# Nanobody mutations against an ImmA/IrrE family metallo-endopeptidase

The target is an ImmA/IrrE family metallo-endopeptidase from Microbacteriaceae, possibly one domain of it.

Target sequence: MLELLRLASERGVTVHACHLPGDMLGCYEPGAERIWFDLRLTPHERRSVIAHELGHHHYGHRESTPRNERLANRYAARLLIDPEEYAQAERLYSEAEAIADELRVTVKIIESYRTLCLGPESMLRSA

Starting nanobody, numbered sequentially: QVQLQESGGGLVQAGGSLRLSCAASGRTFDIIVMGWFRQAPGKEREFVAAINFLRRSTKYVDSVKGRFTISRDNSKNTVYLEMNSLKPEDTAVYYCGASIWNLKRPENPAAYQYWGQGTQVTVSS

Predicted complex (target, then binder):
């Protein structure tokens, strides 16, 4: 959590808590450079949501398209998951829920890690 | 998409100092960790030092602690390795690496996606 708040501060992004409407977990206000997260979130959910919204800031997103959501989730996974720790957890557990608990992230972040970050393309993005 | 260029290598007498620089260019905003590794002839590439921009932490191999300092210039995507009290055993090609992952153990070269071409450091007795 402190790491993410430092990153936000360095980028001129403020982070706020409130009661968000409906099932909304978080949002990012482009232009205002503000992140909001829902007060009902657990610590692991809060971490994951803030990292996701930082992804929208990182890529300069102004709307929530399916591609923009995938990019934000990928960014969040890179901030929250150490690949070596993931590999160790995967040797112990096969289910995404158990890995998410072990790594203290949401299942959504584990799913994003598996589909968007793993594989030769992710390791070869430098080329 | 990211290019790394080392500079500052050269020949120095034992006890001397050098400062290595690693300049990152291209799509550098994704980089979370930068590190220095070195390889002497006939040896494997060895971890020297790393800096994690998110954790605001540094790590060093024991043989260089107290002599080497890694630092970052936030106004540029440049990382430095200040090397003091150099010894002949510090002679190697020094490589800069960069990772887009938030590494807890930055010693593993397999965790780095981008590498520079290396700069030669030679310490004469």
């Amino acid at each position: 959590m402190l790491e993410l708040l430092r990153l936000a501060s360095e980028r001129g992004v403020t982070v706020h808590a409130c009661h968000l409407p409906g099932d909304m977990l978080g949002c990012y206000e482009p232009g205002a450079e503000r992140i909001w997260f829902d007060l009902r979130l657990t610590p692991h959910e809060r971490r994951s949501v803030i990292a996701h919204e930082l992804g929208h800031h990182h890529y300069g997103h102004r709307e929530s398209t399916p591609r923009n959501e995938r990019l934000a989730n990928r960014y969040a996974a890179r901030l929250l998951i150490d690949p070596e720790e993931y590999a160790q957890a995967e040797r112990l557990y096969s289910e995404a829920e158990a890995i998410a608990d072990e790594l203290r992230v949401t299942v959504k972040i584990i799913e994003s890690y598996r589909t968007l970050c793993l594989g030769p393309e992710s390791m070869l993005r430098s080329a | 998409q990211v290019q790394l260029q080392e500079s500052g290598g050269g020949l120095v007498q034992a006890g001397g100092s050098l400062r290595l620089s690693c300049a990152a260019s291209g799509r550098t905003f994704d980089i979370i960790v930068m590190g220095w590794f070195r390889q002497a002839p006939g040896k494997e590439r060895e971890f020297v030092a790393a800096i994690n921009f998110l954790r605001r932490s540094t790590k060093y191999v024991d043989s260089v602690k107290g002599r080497f300092t890694i630092s970052r210039d936030n106004s540029k995507n440049t990382v430095y390795l200040e090397m003091n009290s150099l010894k002949p055993e510090d002679t190697a090609v020094y490589y800069c690496g960069a990772s887009i992952w938030n590494l807890k153990r930055p010693e593993n070269p397999a965790a780095y996606q981008y590498w520079g071409q290396g700069t030669q450091v030679t310490v004469s007795s």

All structures and binding outcomes here come from computation, not experiment.

## L54V + R55F

Problem: In the binder's CDR2, Leu54 touches target Glu3, Leu7 and Leu79, while Arg55 forms a salt bridge with Glu3. What does L54V + R55F do?

Solution: Predicted binding is stronger, making this the baseline. Val54 keeps both leucine contacts, and Phe55 lies against Glu3, Leu7 and Leu79. Covering this largely hydrophobic patch may outweigh the lost salt bridge.

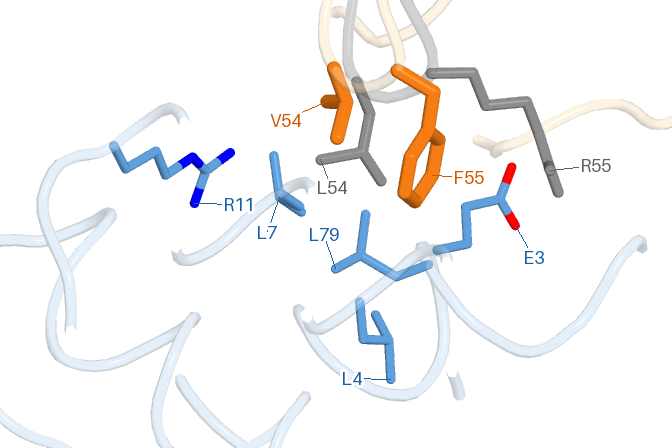
L54V + R55F near target Glu3, Leu7 and Leu79, with old side chains gray, new ones orange and target residues blue. Each close-up shows one of several predicted models, with close polar atoms joined by dashes; only those that persist from model to model count as bonds in the text.

## I32L + N108G

Problem: Binder Ile32 in CDR1 rests against target Arg78, and Asn108 in CDR3 grazes Glu84. How does I32L + N108G fare?

Solution: It is far inferior by the score, with no reliable placement on the target. Either mutation could be responsible.

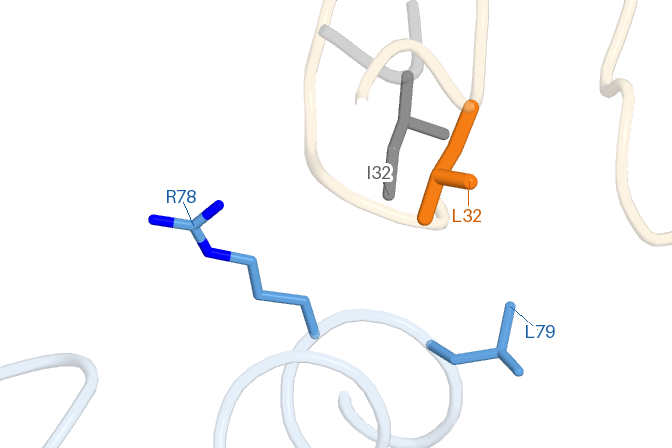
I32L beside target Arg78 and Leu79.

## N102F

Problem: Binder Asn102 in CDR3 hydrogen-bonds to the backbones of target Arg78 and Leu79, and nestles against Leu79. What happens with N102F?

Solution: Computed binding goes down sharply, and the pose becomes uncertain. Phenylalanine is bulkier and lacks asparagine's hydrogen-bonding amide, which may explain the loss.

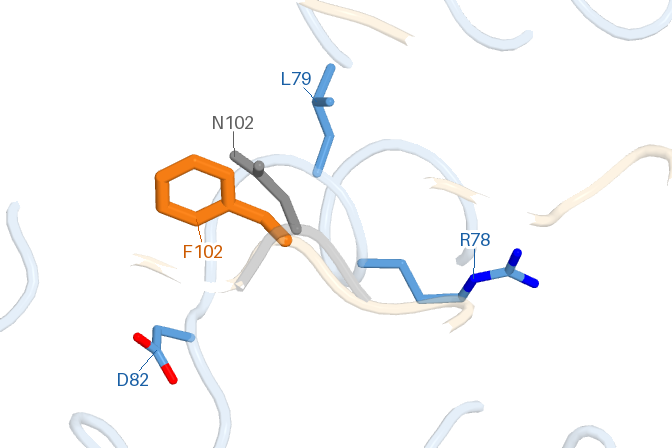
N102F near target Arg78, Leu79 and Asp82.

## L103F + R105L

Problem: In the binder's CDR3, Leu103 brushes target Asp82, and Arg105 forms a salt bridge with Glu84. What follows from L103F + R105L?

Solution: Predicted binding is much weaker, with no dependable pose. Lost charge pairing or added bulk could each be the cause.

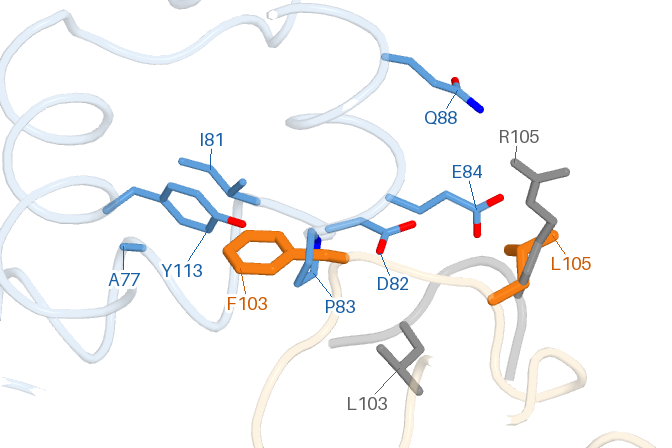
L103F + R105L laid onto the baseline pose, near target Asp82, Pro83 and Glu84.

## I32D

Problem: I32D puts a negative charge where binder Ile32 meets target Arg78. What is the effect?

Solution: The design is far inferior by the score and cannot be placed with confidence. Despite the nearby positive charge, this position may need a nonpolar shape.

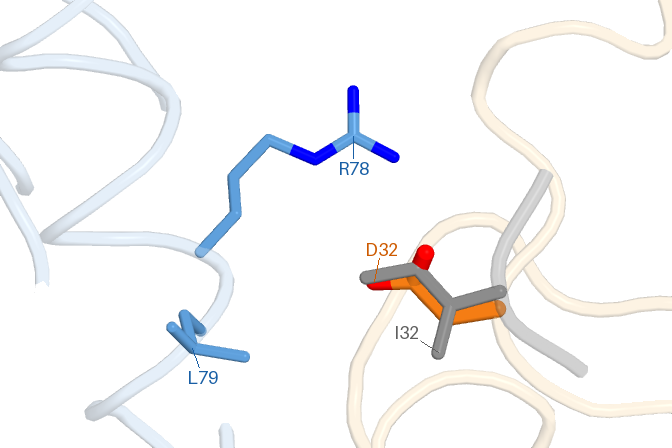
I32D beside target Arg78 and Leu79.

## W101A

Problem: Binder Trp101 in CDR3 contacts target Arg78, Pro83, Tyr113 and Cys117. What does W101A change?

Solution: Computed binding goes down. Ala101 reaches only Pro83, probably leaving empty the space that the ring filled.

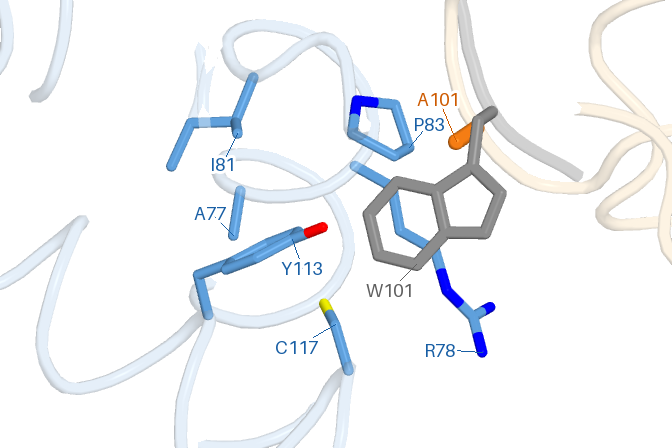
W101A among target Arg78, Pro83, Tyr113 and Cys117.

## V54L + N102L

Problem: Binder Val54 touches target Leu7 and Leu79, while Asn102 bonds to the target backbone. How does V54L + N102L compare?

Solution: Predicted binding is far weaker, and no convincing pose emerges. Losing the amide at 102 may again matter, but this pair cannot isolate it.

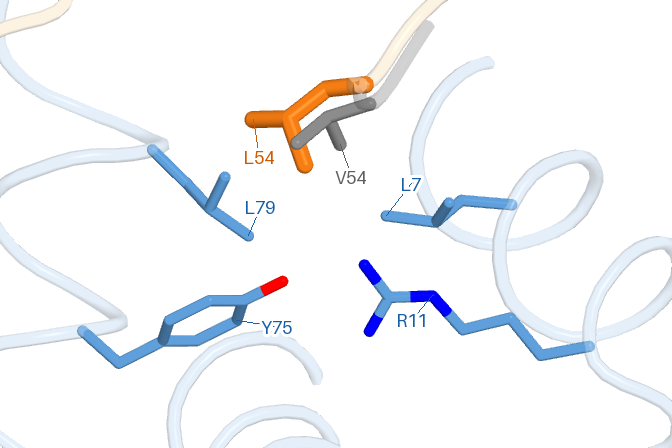
V54L laid onto the baseline pose, near target Leu7, Tyr75 and Leu79.

## R56K + I100V

Problem: Binder Arg56 in CDR2 forms a salt bridge with target Glu10. Ile100 in CDR3 touches Arg78 and hydrogen-bonds to it through the backbone. What does R56K + I100V do?

Solution: It is superior by the score and becomes the baseline. Lys56 only skims Glu10, and Val100 stays against Arg78 without the hydrogen bond. These contacts do not explain the gain.

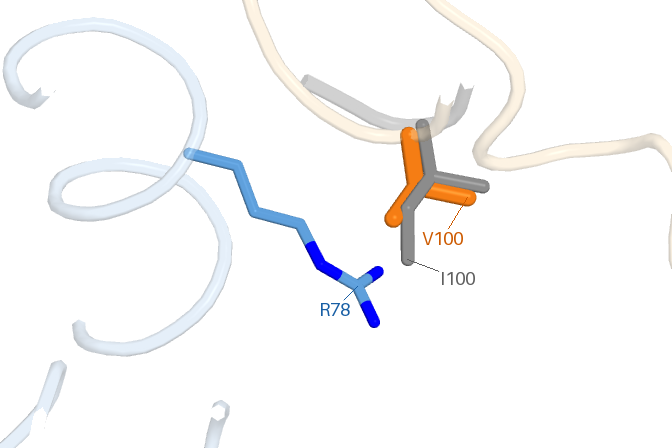
I100V beside target Arg78.

## V54L

Problem: Binder Val54 sits against target Leu7 and Leu79. What does V54L do alone?

Solution: Computed binding goes down. Leu54 makes only glancing contacts with Leu7, Glu10, Arg11, Tyr75 and Leu79. With Phe55 next door, the shorter valine seems to fit better.

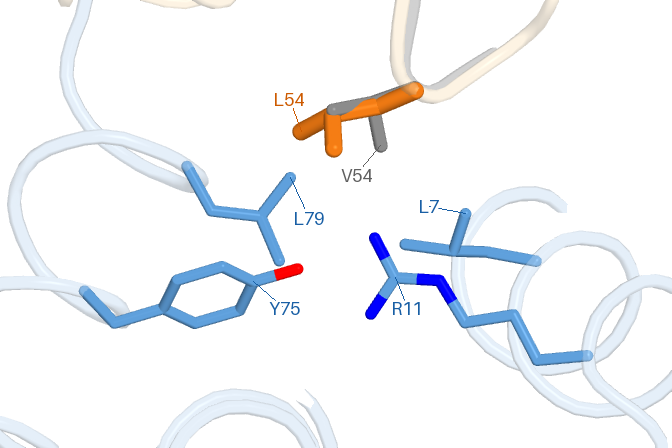
V54L near target Leu7, Arg11, Tyr75 and Leu79.

## D30Y

Problem: Binder Asp30 in CDR1 touches and hydrogen-bonds to target Tyr59, and forms a salt bridge with Arg78. How does D30Y fare?

Solution: Predicted binding is weaker. Tyr30 leans on Arg78 but loses both polar links, suggesting that this site prefers a small acid.

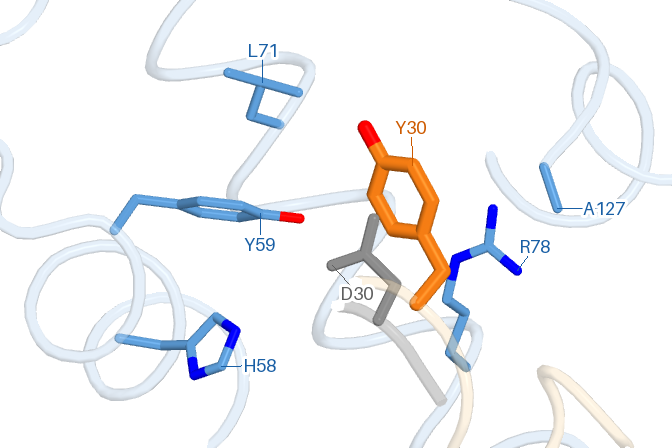
D30Y near target His58, Tyr59 and Arg78.

## I32P + F55E

Problem: Binder Ile32 contacts target Arg78, and Phe55 covers Glu3, Leu7 and Leu79. What comes of I32P + F55E?

Solution: The pair is far inferior by the score, and its placement is unreliable. Proline may distort CDR1, or glutamate may be unwelcome beside Glu3 and the leucines.

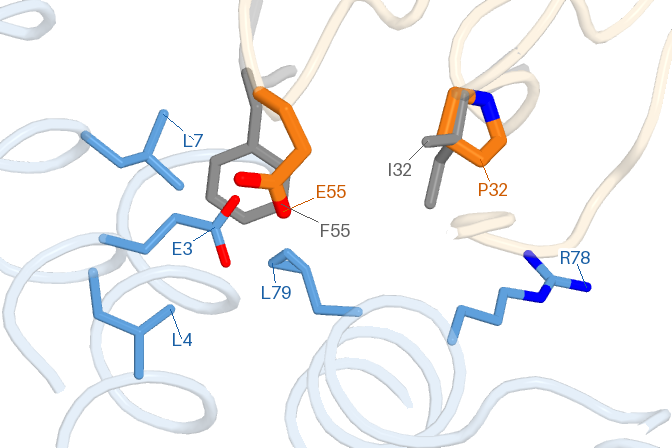
I32P + F55E laid onto the baseline pose, near target Glu3, Leu7, Arg78 and Leu79.

## F55L

Problem: F55L swaps the binder's ring over target Glu3, Leu7 and Leu79 for a branched hydrophobic side chain. What is the result?

Solution: Computed binding goes down steeply. Leu55 touches only Glu3, so the ring's reach to both leucines appears to matter more than hydrophobicity alone.

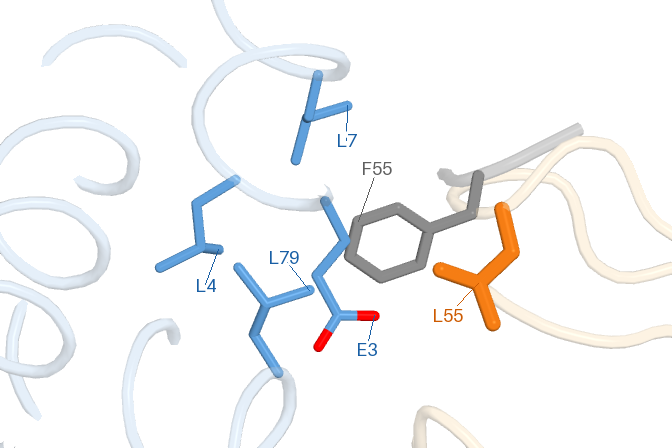
F55L near target Glu3, Leu7 and Leu79.

## D30Y + V100E

Problem: Binder Asp30 links to target Tyr59 and Arg78, and Val100 also touches Arg78. How does D30Y + V100E compare?

Solution: Predicted binding is weaker. Glu100 forms a salt bridge with Arg78, and Tyr30 rests against the same arginine. The new bridge apparently cannot make up for losing Asp30.

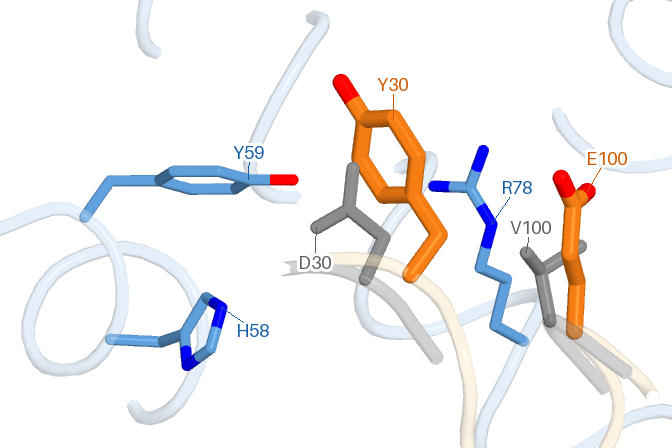
D30Y + V100E near target His58, Tyr59 and Arg78.

## F29M + N102H

Problem: Binder Phe29 in CDR1 lies against target His58 and Tyr59, while Asn102 bonds to the Arg78 and Leu79 backbones. What does F29M + N102H do?

Solution: It is inferior by the score. Met29 keeps both contacts and adds a backbone hydrogen bond to His58. His102 still touches Leu79 and bonds to Arg78, but loses the Leu79 hydrogen bond. That loss is a plausible cause, though Met29 may contribute.

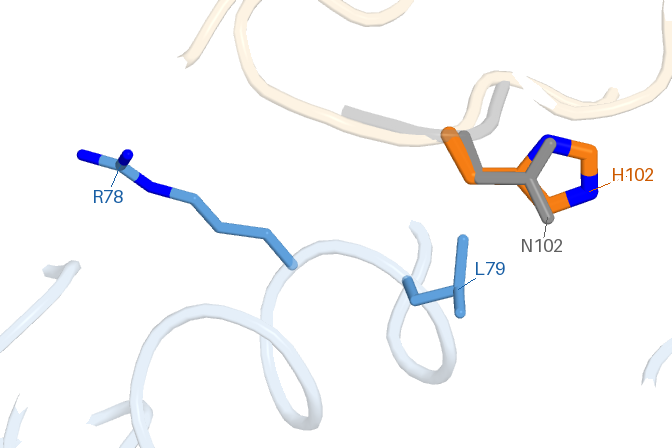
N102H beside target Arg78 and Leu79.

## W101F

Problem: Binder Trp101 sits among target Arg78, Pro83, Tyr113 and Cys117. What happens with W101F?

Solution: Computed binding goes up, and this becomes the baseline. Phe101 keeps all four contacts. Elsewhere, binder Asp30 gains a salt bridge with Arg74 and Lys104 a backbone hydrogen bond to Asp82, while Val54 loses touch with Leu79. The smaller ring may fill the site while letting the loops settle.

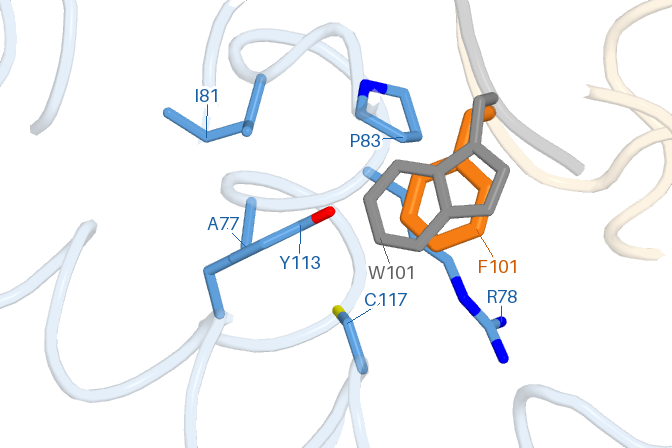
W101F among target Arg78, Pro83, Tyr113 and Cys117.

## What the target wants

The best design carries L54V + R55F + R56K + I100V + W101F. Its predicted binding is far stronger than at the start, with a confidently modelled interface.

Final sequence: QVQLQESGGGLVQAGGSLRLSCAASGRTFDIIVMGWFRQAPGKEREFVAAINFVFKSTKYVDSVKGRFTISRDNSKNTVYLEMNSLKPEDTAVYYCGASVFNLKRPENPAAYQYWGQGTQVTVSS

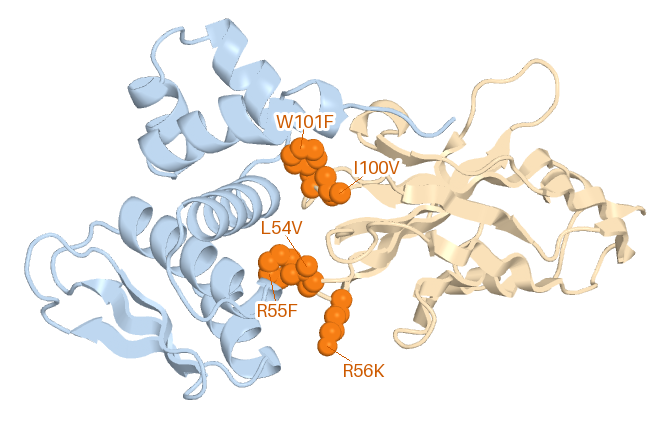
The final complex, with the target pale blue, the binder pale orange and the changed side chains as orange spheres.

The predictions favor two phenylalanines on the binder: Phe55 over the target's Leu7 and Leu79, with a compact Val54 beside it, and Phe101 among Arg78, Pro83, Tyr113 and Cys117.

Around target Arg78, they favor the acidic Asp30, which also reaches His58, Tyr59 and Arg74, and Asn102, which bonds to the target backbone. Binder Phe29 and Val100 add packing, while Lys104 and Arg105 pair with target Glu85 and Glu84, though none of these four was tested alone.

The predictions argue against leucine at 54 or 55, alanine at 101, tyrosine at 30 and phenylalanine at 102. Ile32 and Asn102 look best left alone, since every design replacing either scores lower, albeit often alongside a second mutation.